The target was the Ner winged helix-turn-helix DNA-binding domain-containing protein from Cardiobacterium.

Target sequence: MNGQQISQALNQKELNFSLVAQACGTSASHIRNVAYRLVTSAPVANKIARALGRPFDEVFPDYATKRNAKAARAKRVKQLAKIVND

Starting nanobody, numbered sequentially along the chain: QVQLVESGGGLVQAGGSLRLSCAASGRTDRILAVGWFRQAPGKERDIVAAINRSTGRTYYADSVKGRFTISRDNAKNTVYLQMNSLKPEDTAVYYCNAEYRYEYTDGYGESWGQGTQVTVSS

Modelled complex:
């Protein structure tokens, strides 16, 4: 979902970035900037998805891409370690 | 901990251009992102464009893509909004917003400027 879709979906539940921010103990600006992908925060992104009542990977599919890239790097390092230490 | 001052608003003919400036002061080293928002009479305040201070990553609302450009000058602690091909629908009060990290506690704050009027006549 993009930031406008997230905002509209919150509004349909009578929520907004300001109310989510109050519940999370942070600024509305921070919630909004995470939703619009200006700032990356997995904890805040998870709270936004929970406020929407939707699966995290549905709301923030781009976070799975970053996790997969990190896992692929770790796998390459592990494979290389076998070669050089074998 | 961050104060913002907008400038550059005014009256302009449709098709014209304006450049808005948002000058930041205080703990500007803690700013994470700066955005431009606008509010037309009877409407909610909407995001127009935003920029990440450190990476330069930008966002533009669909209604302004190709016409508006956000940029930064970190040495001057200033963010600009270049508005080209202005339309009557762009008439609004434009606000600058900064998200910043608190200095001595965990958490994030935001600051708003007072706003600058942009009026586009047909």
């Amino acid at each position: 979902m993009n930031g406008q879709q997230i905002s509209q979906a919150l509004n349909q539940k009578e929520l907004n970035f300001s109310l989510v921010a109050q519940a999370c103990g942070t600024s509305a600006s921070h919630i909004r900037n995470v939703a619009y992908r200006l700032v990356t925060s997995a904890p805040v992104a998870n709270k936004i998805a929970r406020a929407l009542g939707r699966p995290f990977d549905e709301v923030f599919p781009d976070y799975a891409t970053k996790r997969n890239a990190k896992a692929a790097r770790a796998k390459r390092v592990k494979q290389l370690a076998k070669i050089v230490n074998d | 901990q961050v104060q913002l001052v907008e400038s550059g608003g005014g009256l302009v003919q449709a098709g014209g251009s304006l450049r808005l400036s948002c000058a930041a002061s205080g703990r500007t080293d803690r700013i994470l992102a700066v955005g431009w928002f606008r509010q037309a009479p009877g409407k909610e305040r909407d995001i127009v464009a935003a920029i990440n201070r450190s990476t330069g990553r930008t966002y533009y609302a669909d209604s302004v893509k190709g016409r508006f450009t956000i940029s930064r000058d970190n040495a001057k602690n200033t963010v600009y909004l270049q508005m080209n091909s202005l339309k009557p629908e762009d008439t609004a009060v434009y606000y600058c917003n900064a998200e910043y990290r608190y200095e001595y506690t965990d958490g994030y704050g935001e600051s708003w400027g007072q706003g600058t009027q942009v009026t586009v006549s047909s």

Nothing was measured in a lab: every structure and outcome came from a model's predictions.

## Candidate 1

The starting binder had no reliable pose, and so no assignable contacts, when it received N52→R/Y59→Q in CDR2 and N97→F in CDR3. The candidate was a poorer predicted binder. It also lacked a reliable pose, leaving the decline unexplained.

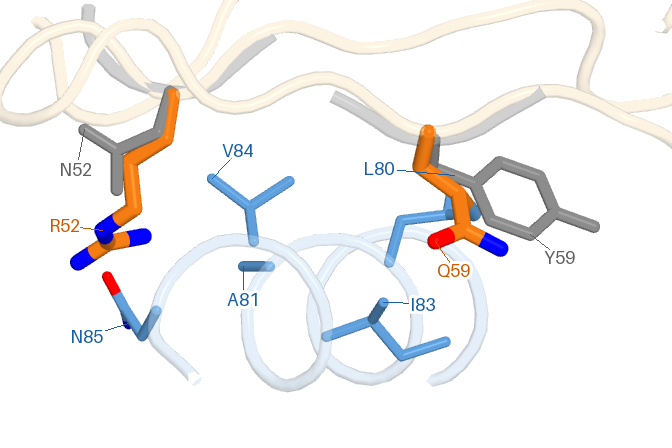
Y59→Q and N52→R near target L80, A81 and I83–N85, with the old binder overlaid on the new pose (old side chains gray, new orange, target blue). Throughout, dashed lines are the polar contacts of just the one model drawn; the text follows the consensus of the predictions, so the two can differ.

## Candidate 2

E110→W replaced a CDR3 acid, still without known partners, with a large aromatic. This underperformed the start in silico. No dependable pose emerged to show why.

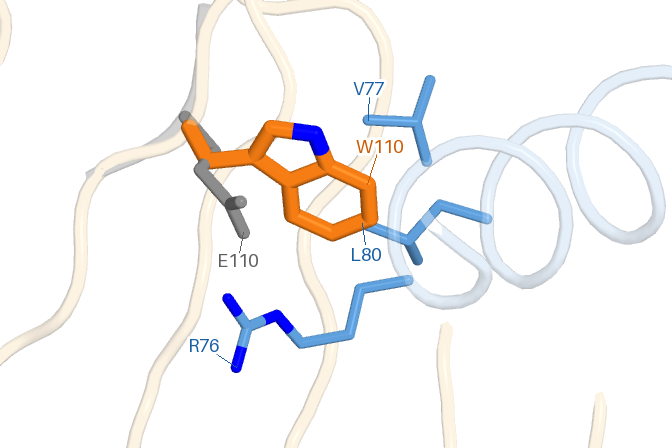
E110→W near target R76, V77 and L80, with the old binder overlaid on the new pose.

## Candidate 3

A33→H put a polar ring in place of a CDR1 alanine with no established contacts. By the model, the candidate was less likely to bind. Its placement remained uncertain.

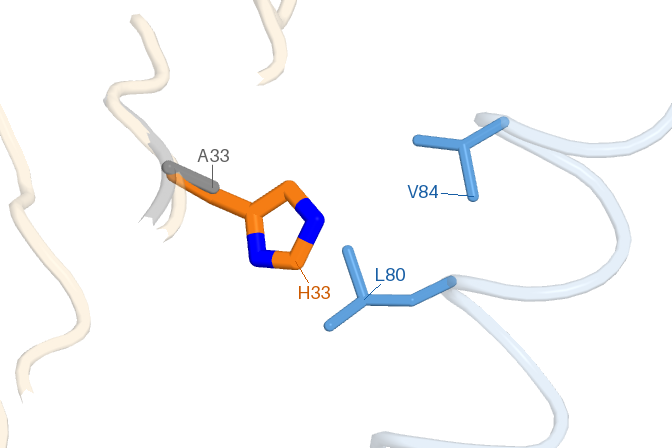
A33→H near target L80 and V84, with the old binder overlaid on the new pose.

## Candidate 4

N97→W enlarged a CDR3 residue whose contacts were likewise unknown. A poorer predicted binder resulted, again without a trustworthy pose.

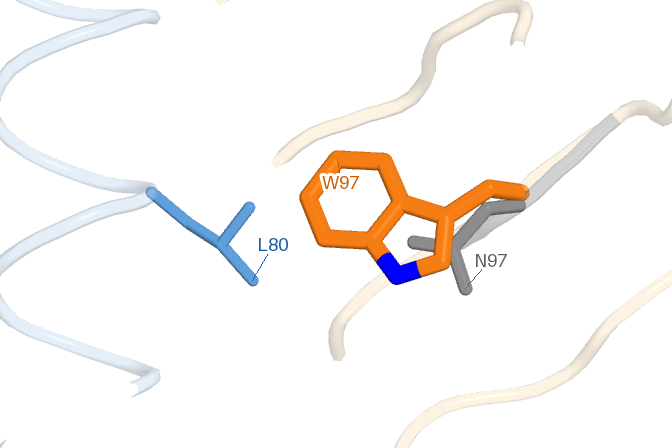
N97→W near target L80, with the old binder overlaid on the new pose.

## Candidate 5

A33→V added two methyl groups to the CDR1 alanine, which had no defined partner. The candidate was a far better predicted binder and became the current lead. A confident pose appeared, with binder V33 against target N33 and L38. A compact, branched hydrophobe probably filled space that alanine left empty.

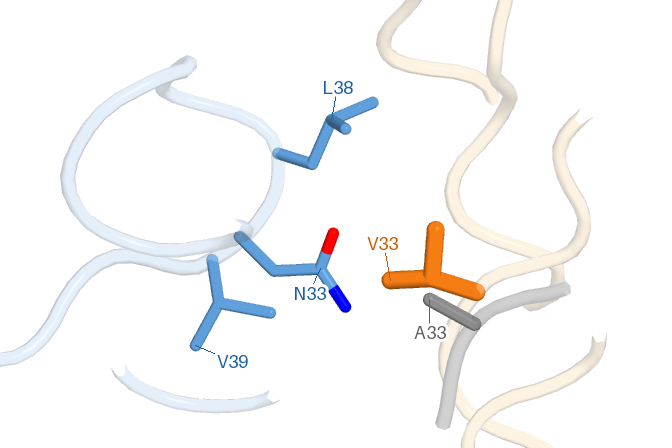
A33→V with target N33, L38 and V39.

## Candidate 6

The edits were T58→S/Y59→F/N97→H. In the current lead, T58 grazed target L38, Y59 lay against target Y36 and L38, and N97 hydrogen-bonded to target R32. The candidate underperformed by a wide margin in silico. S58 and F59 kept their predecessors' contacts, but H97 only brushed target S29 and R32, and binder E99 stopped packing on target S29. Histidine may have disturbed this polar patch, although no edit was isolated.

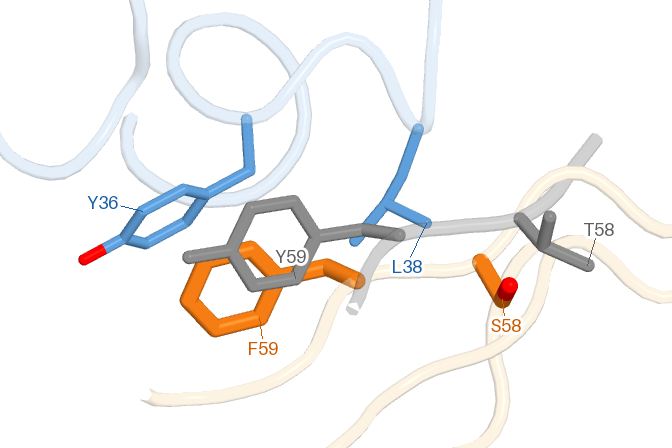
Y59→F and T58→S with target Y36 and L38.

## Candidate 7

V33→Y/R57→V/Y108→N altered all three CDRs. Binder V33 had packed against target N33 and L38, and Y108 against target H30. Binder R57 had rested on target L38 and hydrogen-bonded to T40 and the R37 backbone. The model judged binding much less likely, and the pose became unreliable. Crowding at position 33 or loss of arginine's hydrogen bonds could each have contributed.

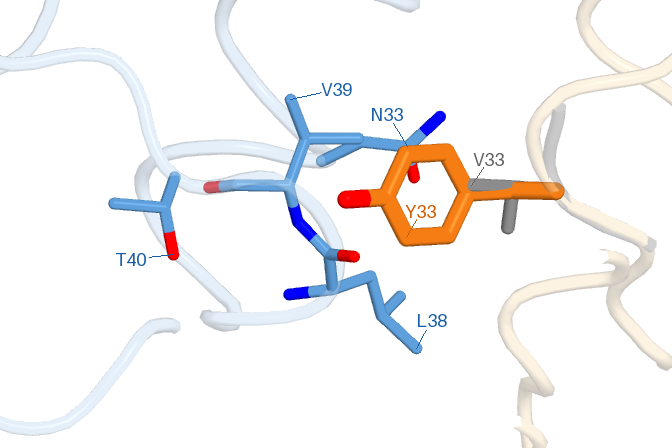
V33→Y overlaid on the earlier pose, with target N33, L38, V39 and T40.

## Candidate 8

A50→G removed a CDR2 methyl group that packed against target L38. The candidate outperformed the current lead in silico and replaced it. G50 made only marginal contact with that leucine, so the extra room may have let it settle better among the surrounding binder residues.

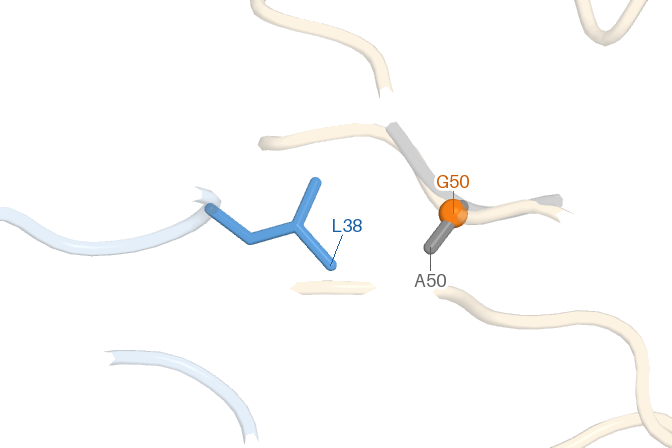
A50→G with target L38.

## Candidate 9

In I51→T/T55→D/Y108→S, binder I51 had grazed target L38, T55 had no stable contact, and Y108 had leaned on target H30. This was a better predicted binder, and all three edits were carried forward.

T51 and D55 left contacts unchanged, whereas S108 hydrogen-bonded to target T26 and S27. Binder R57 gained packing on target V39, E110 on target S27, and N97 bonded to target S29. Binder E99 lost hydrogen bonds to target S29 and the H30 backbone. A small hydroxyl plausibly suited this polar loop, but the credit could not be divided among the edits.

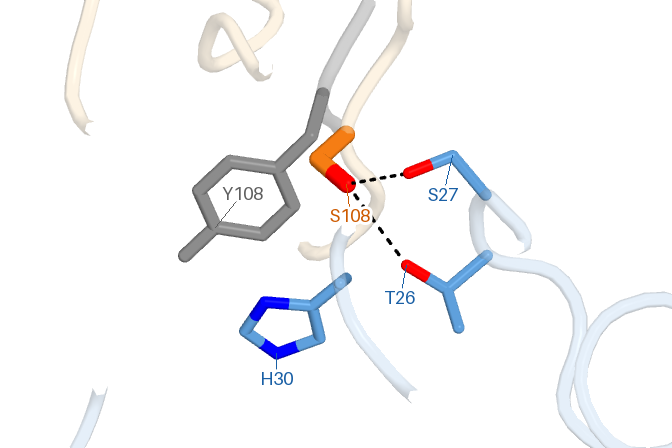
Y108→S with target T26, S27 and H30.

## Candidate 10

R57→E/T58→D/E110→F changed three charges. Binder R57 had engaged the target's R37 backbone, V39 and T40, while T58 skimmed target L38. Binder E110 had packed against target S27 and S29, hydrogen-bonded to S29 and formed a salt bridge with R32. Predicted binding was far poorer, with no credible pose. Glutamate cannot donate arginine's hydrogen bonds and phenylalanine cannot form a salt bridge, so either loss may have mattered.

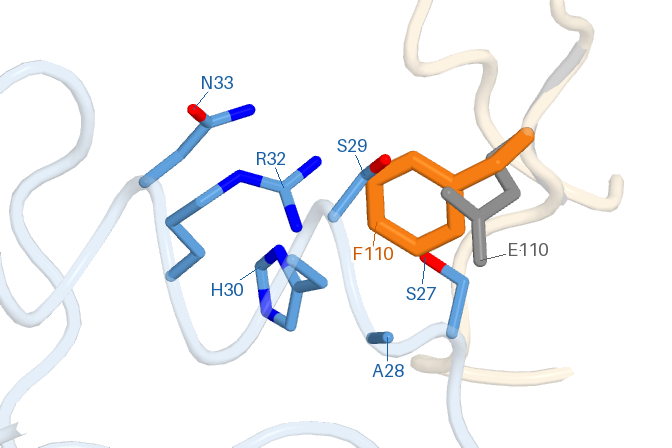
E110→F overlaid on the earlier pose, with target S27–H30, R32 and N33.

## Candidate 11

V33→A reverted the binder valine that sat against target N33 and L38. The candidate fell far below the current lead in silico. Alanine only brushed target N33 and V39. Binder R57 lost its packing on target V39 and neared the like-charged target K66, while binder E110 lost its packing on target S27. Valine's bulk apparently helped seat the wider interface.

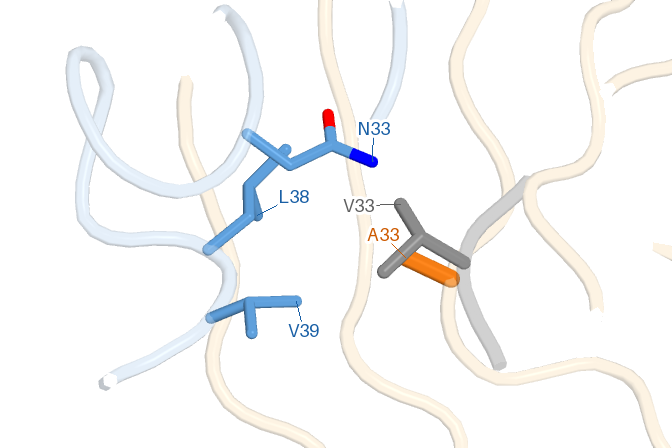
V33→A with target N33, L38 and V39.

## Candidate 12

G50→V/T58→V/S108→T replaced two binder residues that lightly touched target L38 and the serine bonded to target T26 and S27. By the model, binding was less likely. V50 packed against target L38, V58 still only grazed it, T108 kept just the S27 bond, and binder R57 no longer packed on target V39. Crowding at position 50 would fit the earlier gain from glycine, but it was not tested alone.

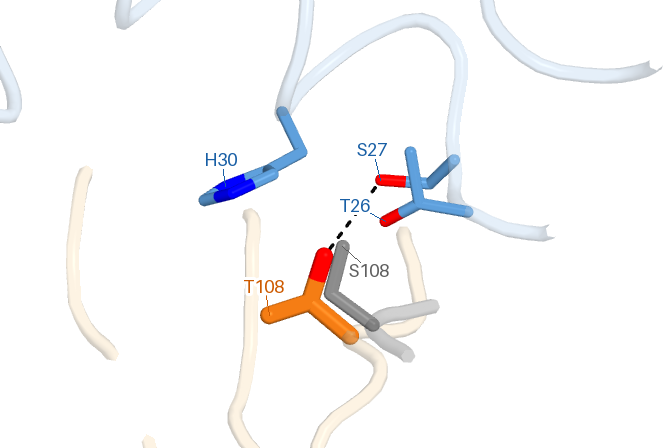
S108→T with target T26, S27 and H30.

## Candidate 13

G107→T added a side chain at a CDR3 position with no persistent target contact. The candidate performed about the same in silico and was not kept. Threonine just reached target G25, suggesting a peripheral position.

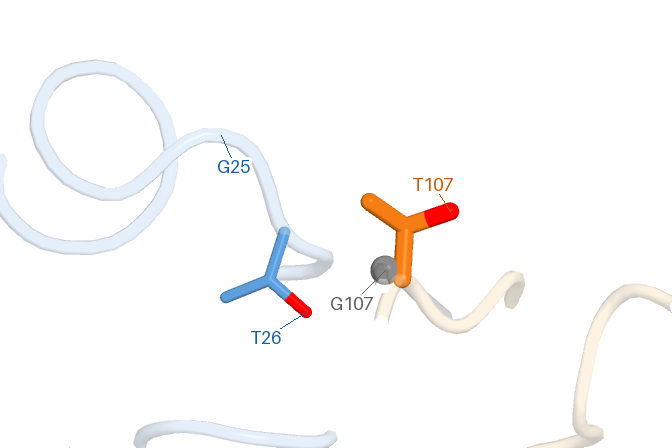
G107→T with target G25 and T26.

## Candidate 14

N97→G removed the binder amide that hydrogen-bonded to target S29. Predicted binding was essentially unchanged, and the current lead stayed. Glycine made no lasting contact. Binder E110 lost its packing on target S27 but gained a bond to the S29 backbone, which may have compensated.

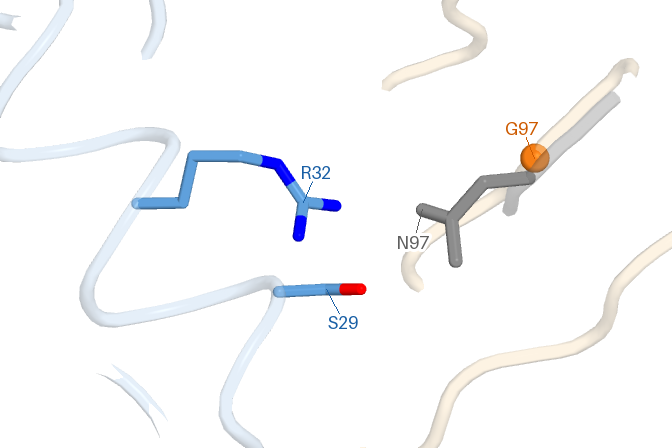
N97→G with target S29 and R32.

## Candidate 15

V33→Y, now alone, replaced the binder valine lodged against target N33 and L38. The candidate was a much poorer predicted binder and had no reliable pose. Tyrosine was probably too large for a site where alanine seemed too small.

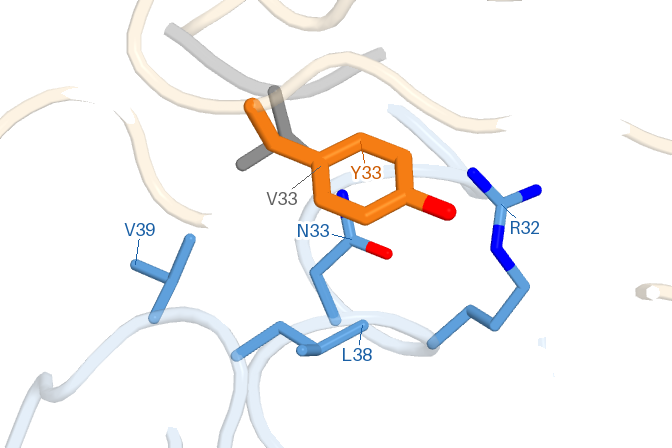
V33→Y with target R32, N33, L38 and V39.

## Candidate 16

G109→T changed a CDR3 glycine in faint contact with target S27. The model rated it far less likely to bind. Threonine kept that faint contact, but binder N97 and S108 lost their bonds to target S29 and T26, respectively, and binder E110 lost its packing on target S27. The loop may have needed a backbone shape that glycine adopts more easily than a branched residue.

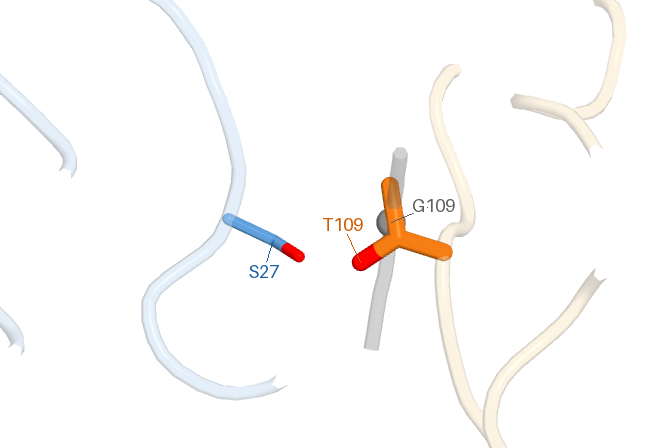
G109→T with target S27.

## Candidate 17

N52→V replaced a CDR2 amide hydrogen-bonded to the backbone of target L38. It badly underperformed in silico. Valine packed against that leucine instead, while binder R57 lost its contacts with target V39 and T40, and binder S108 its bond to target T26. The backbone bond probably positioned CDR2 in a way that packing could not.

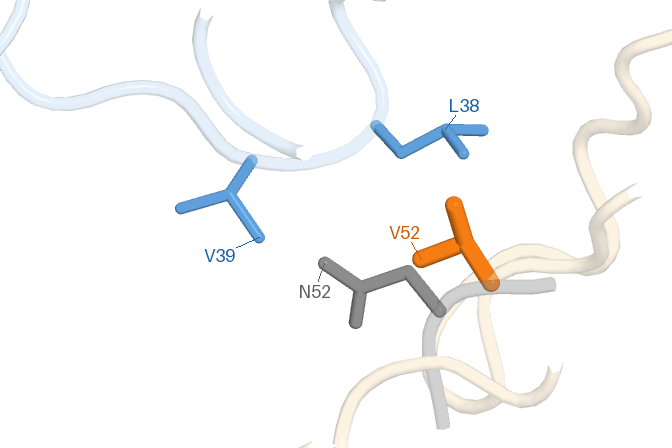
N52→V with target L38 and V39.

## Candidate 18

G107→D placed an acid at the CDR3 glycine that lacked a steady partner. The candidate was about as likely to bind, by the model, and was not adopted. Aspartate found no partner either. Binder S108 traded its bond to target T26 for packing on H30, and binder R57 approached target K66, with no evident net cost.

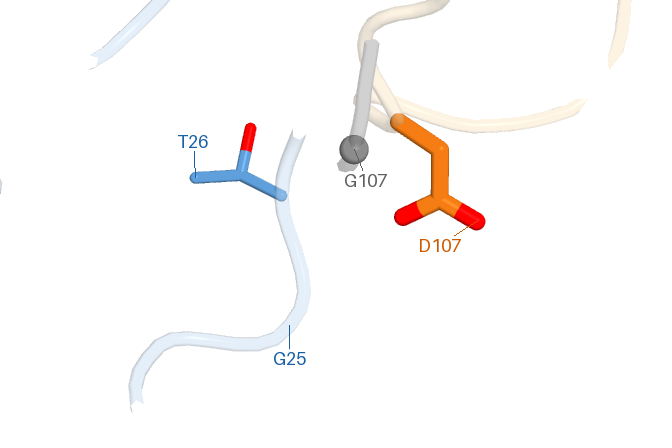
G107→D with target G25 and T26.

## Final design

The best design was candidate 9, carrying A33→V/A50→G/I51→T/T55→D/Y108→S. It was a far better predicted binder than the start and had a confidently modelled interface.

Final sequence: QVQLVESGGGLVQAGGSLRLSCAASGRTDRILVVGWFRQAPGKERDIVAGTNRSDGRTYYADSVKGRFTISRDNAKNTVYLQMNSLKPEDTAVYYCNAEYRYEYTDGSGESWGQGTQVTVSS

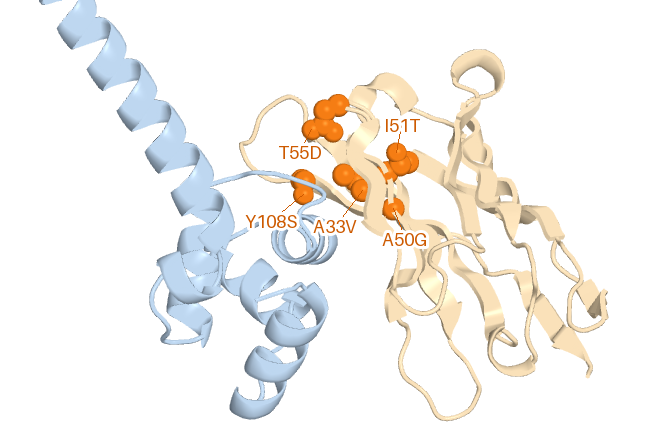
The final complex, with the target pale blue, the binder pale orange and side chains differing from the start as orange spheres.

## What the predictions favored

At the target's R37–T40 loop and the adjoining helix, the predictions favored close steric fit with backbone hydrogen bonds. Binder position 33 needed a compact hydrophobe, valine, and position 50 did best as glycine. Binder N52 bonded to the target's L38 backbone, and R57 to its R37 backbone and T40. Binder L32, F37, I47 and Y59 added packing against target V39, R32, Y36 and L38, though none was tested alone.

At target T26–N33, the favored design used polar CDR3 side chains: S108 for target T26 and S27, E99 for H30 and N33, and E110 for S29 and the R32 salt bridge. Evidence for S108, E110 and R57 in this pose came only from combined edits. Binder G109 was best left alone, while position 107 tolerated threonine or aspartate, and position 97 glycine.

The predictions argued against alanine or large rings at binder position 33, a branched residue at 109, and trading the hydrogen bond at 52 for hydrophobic contact.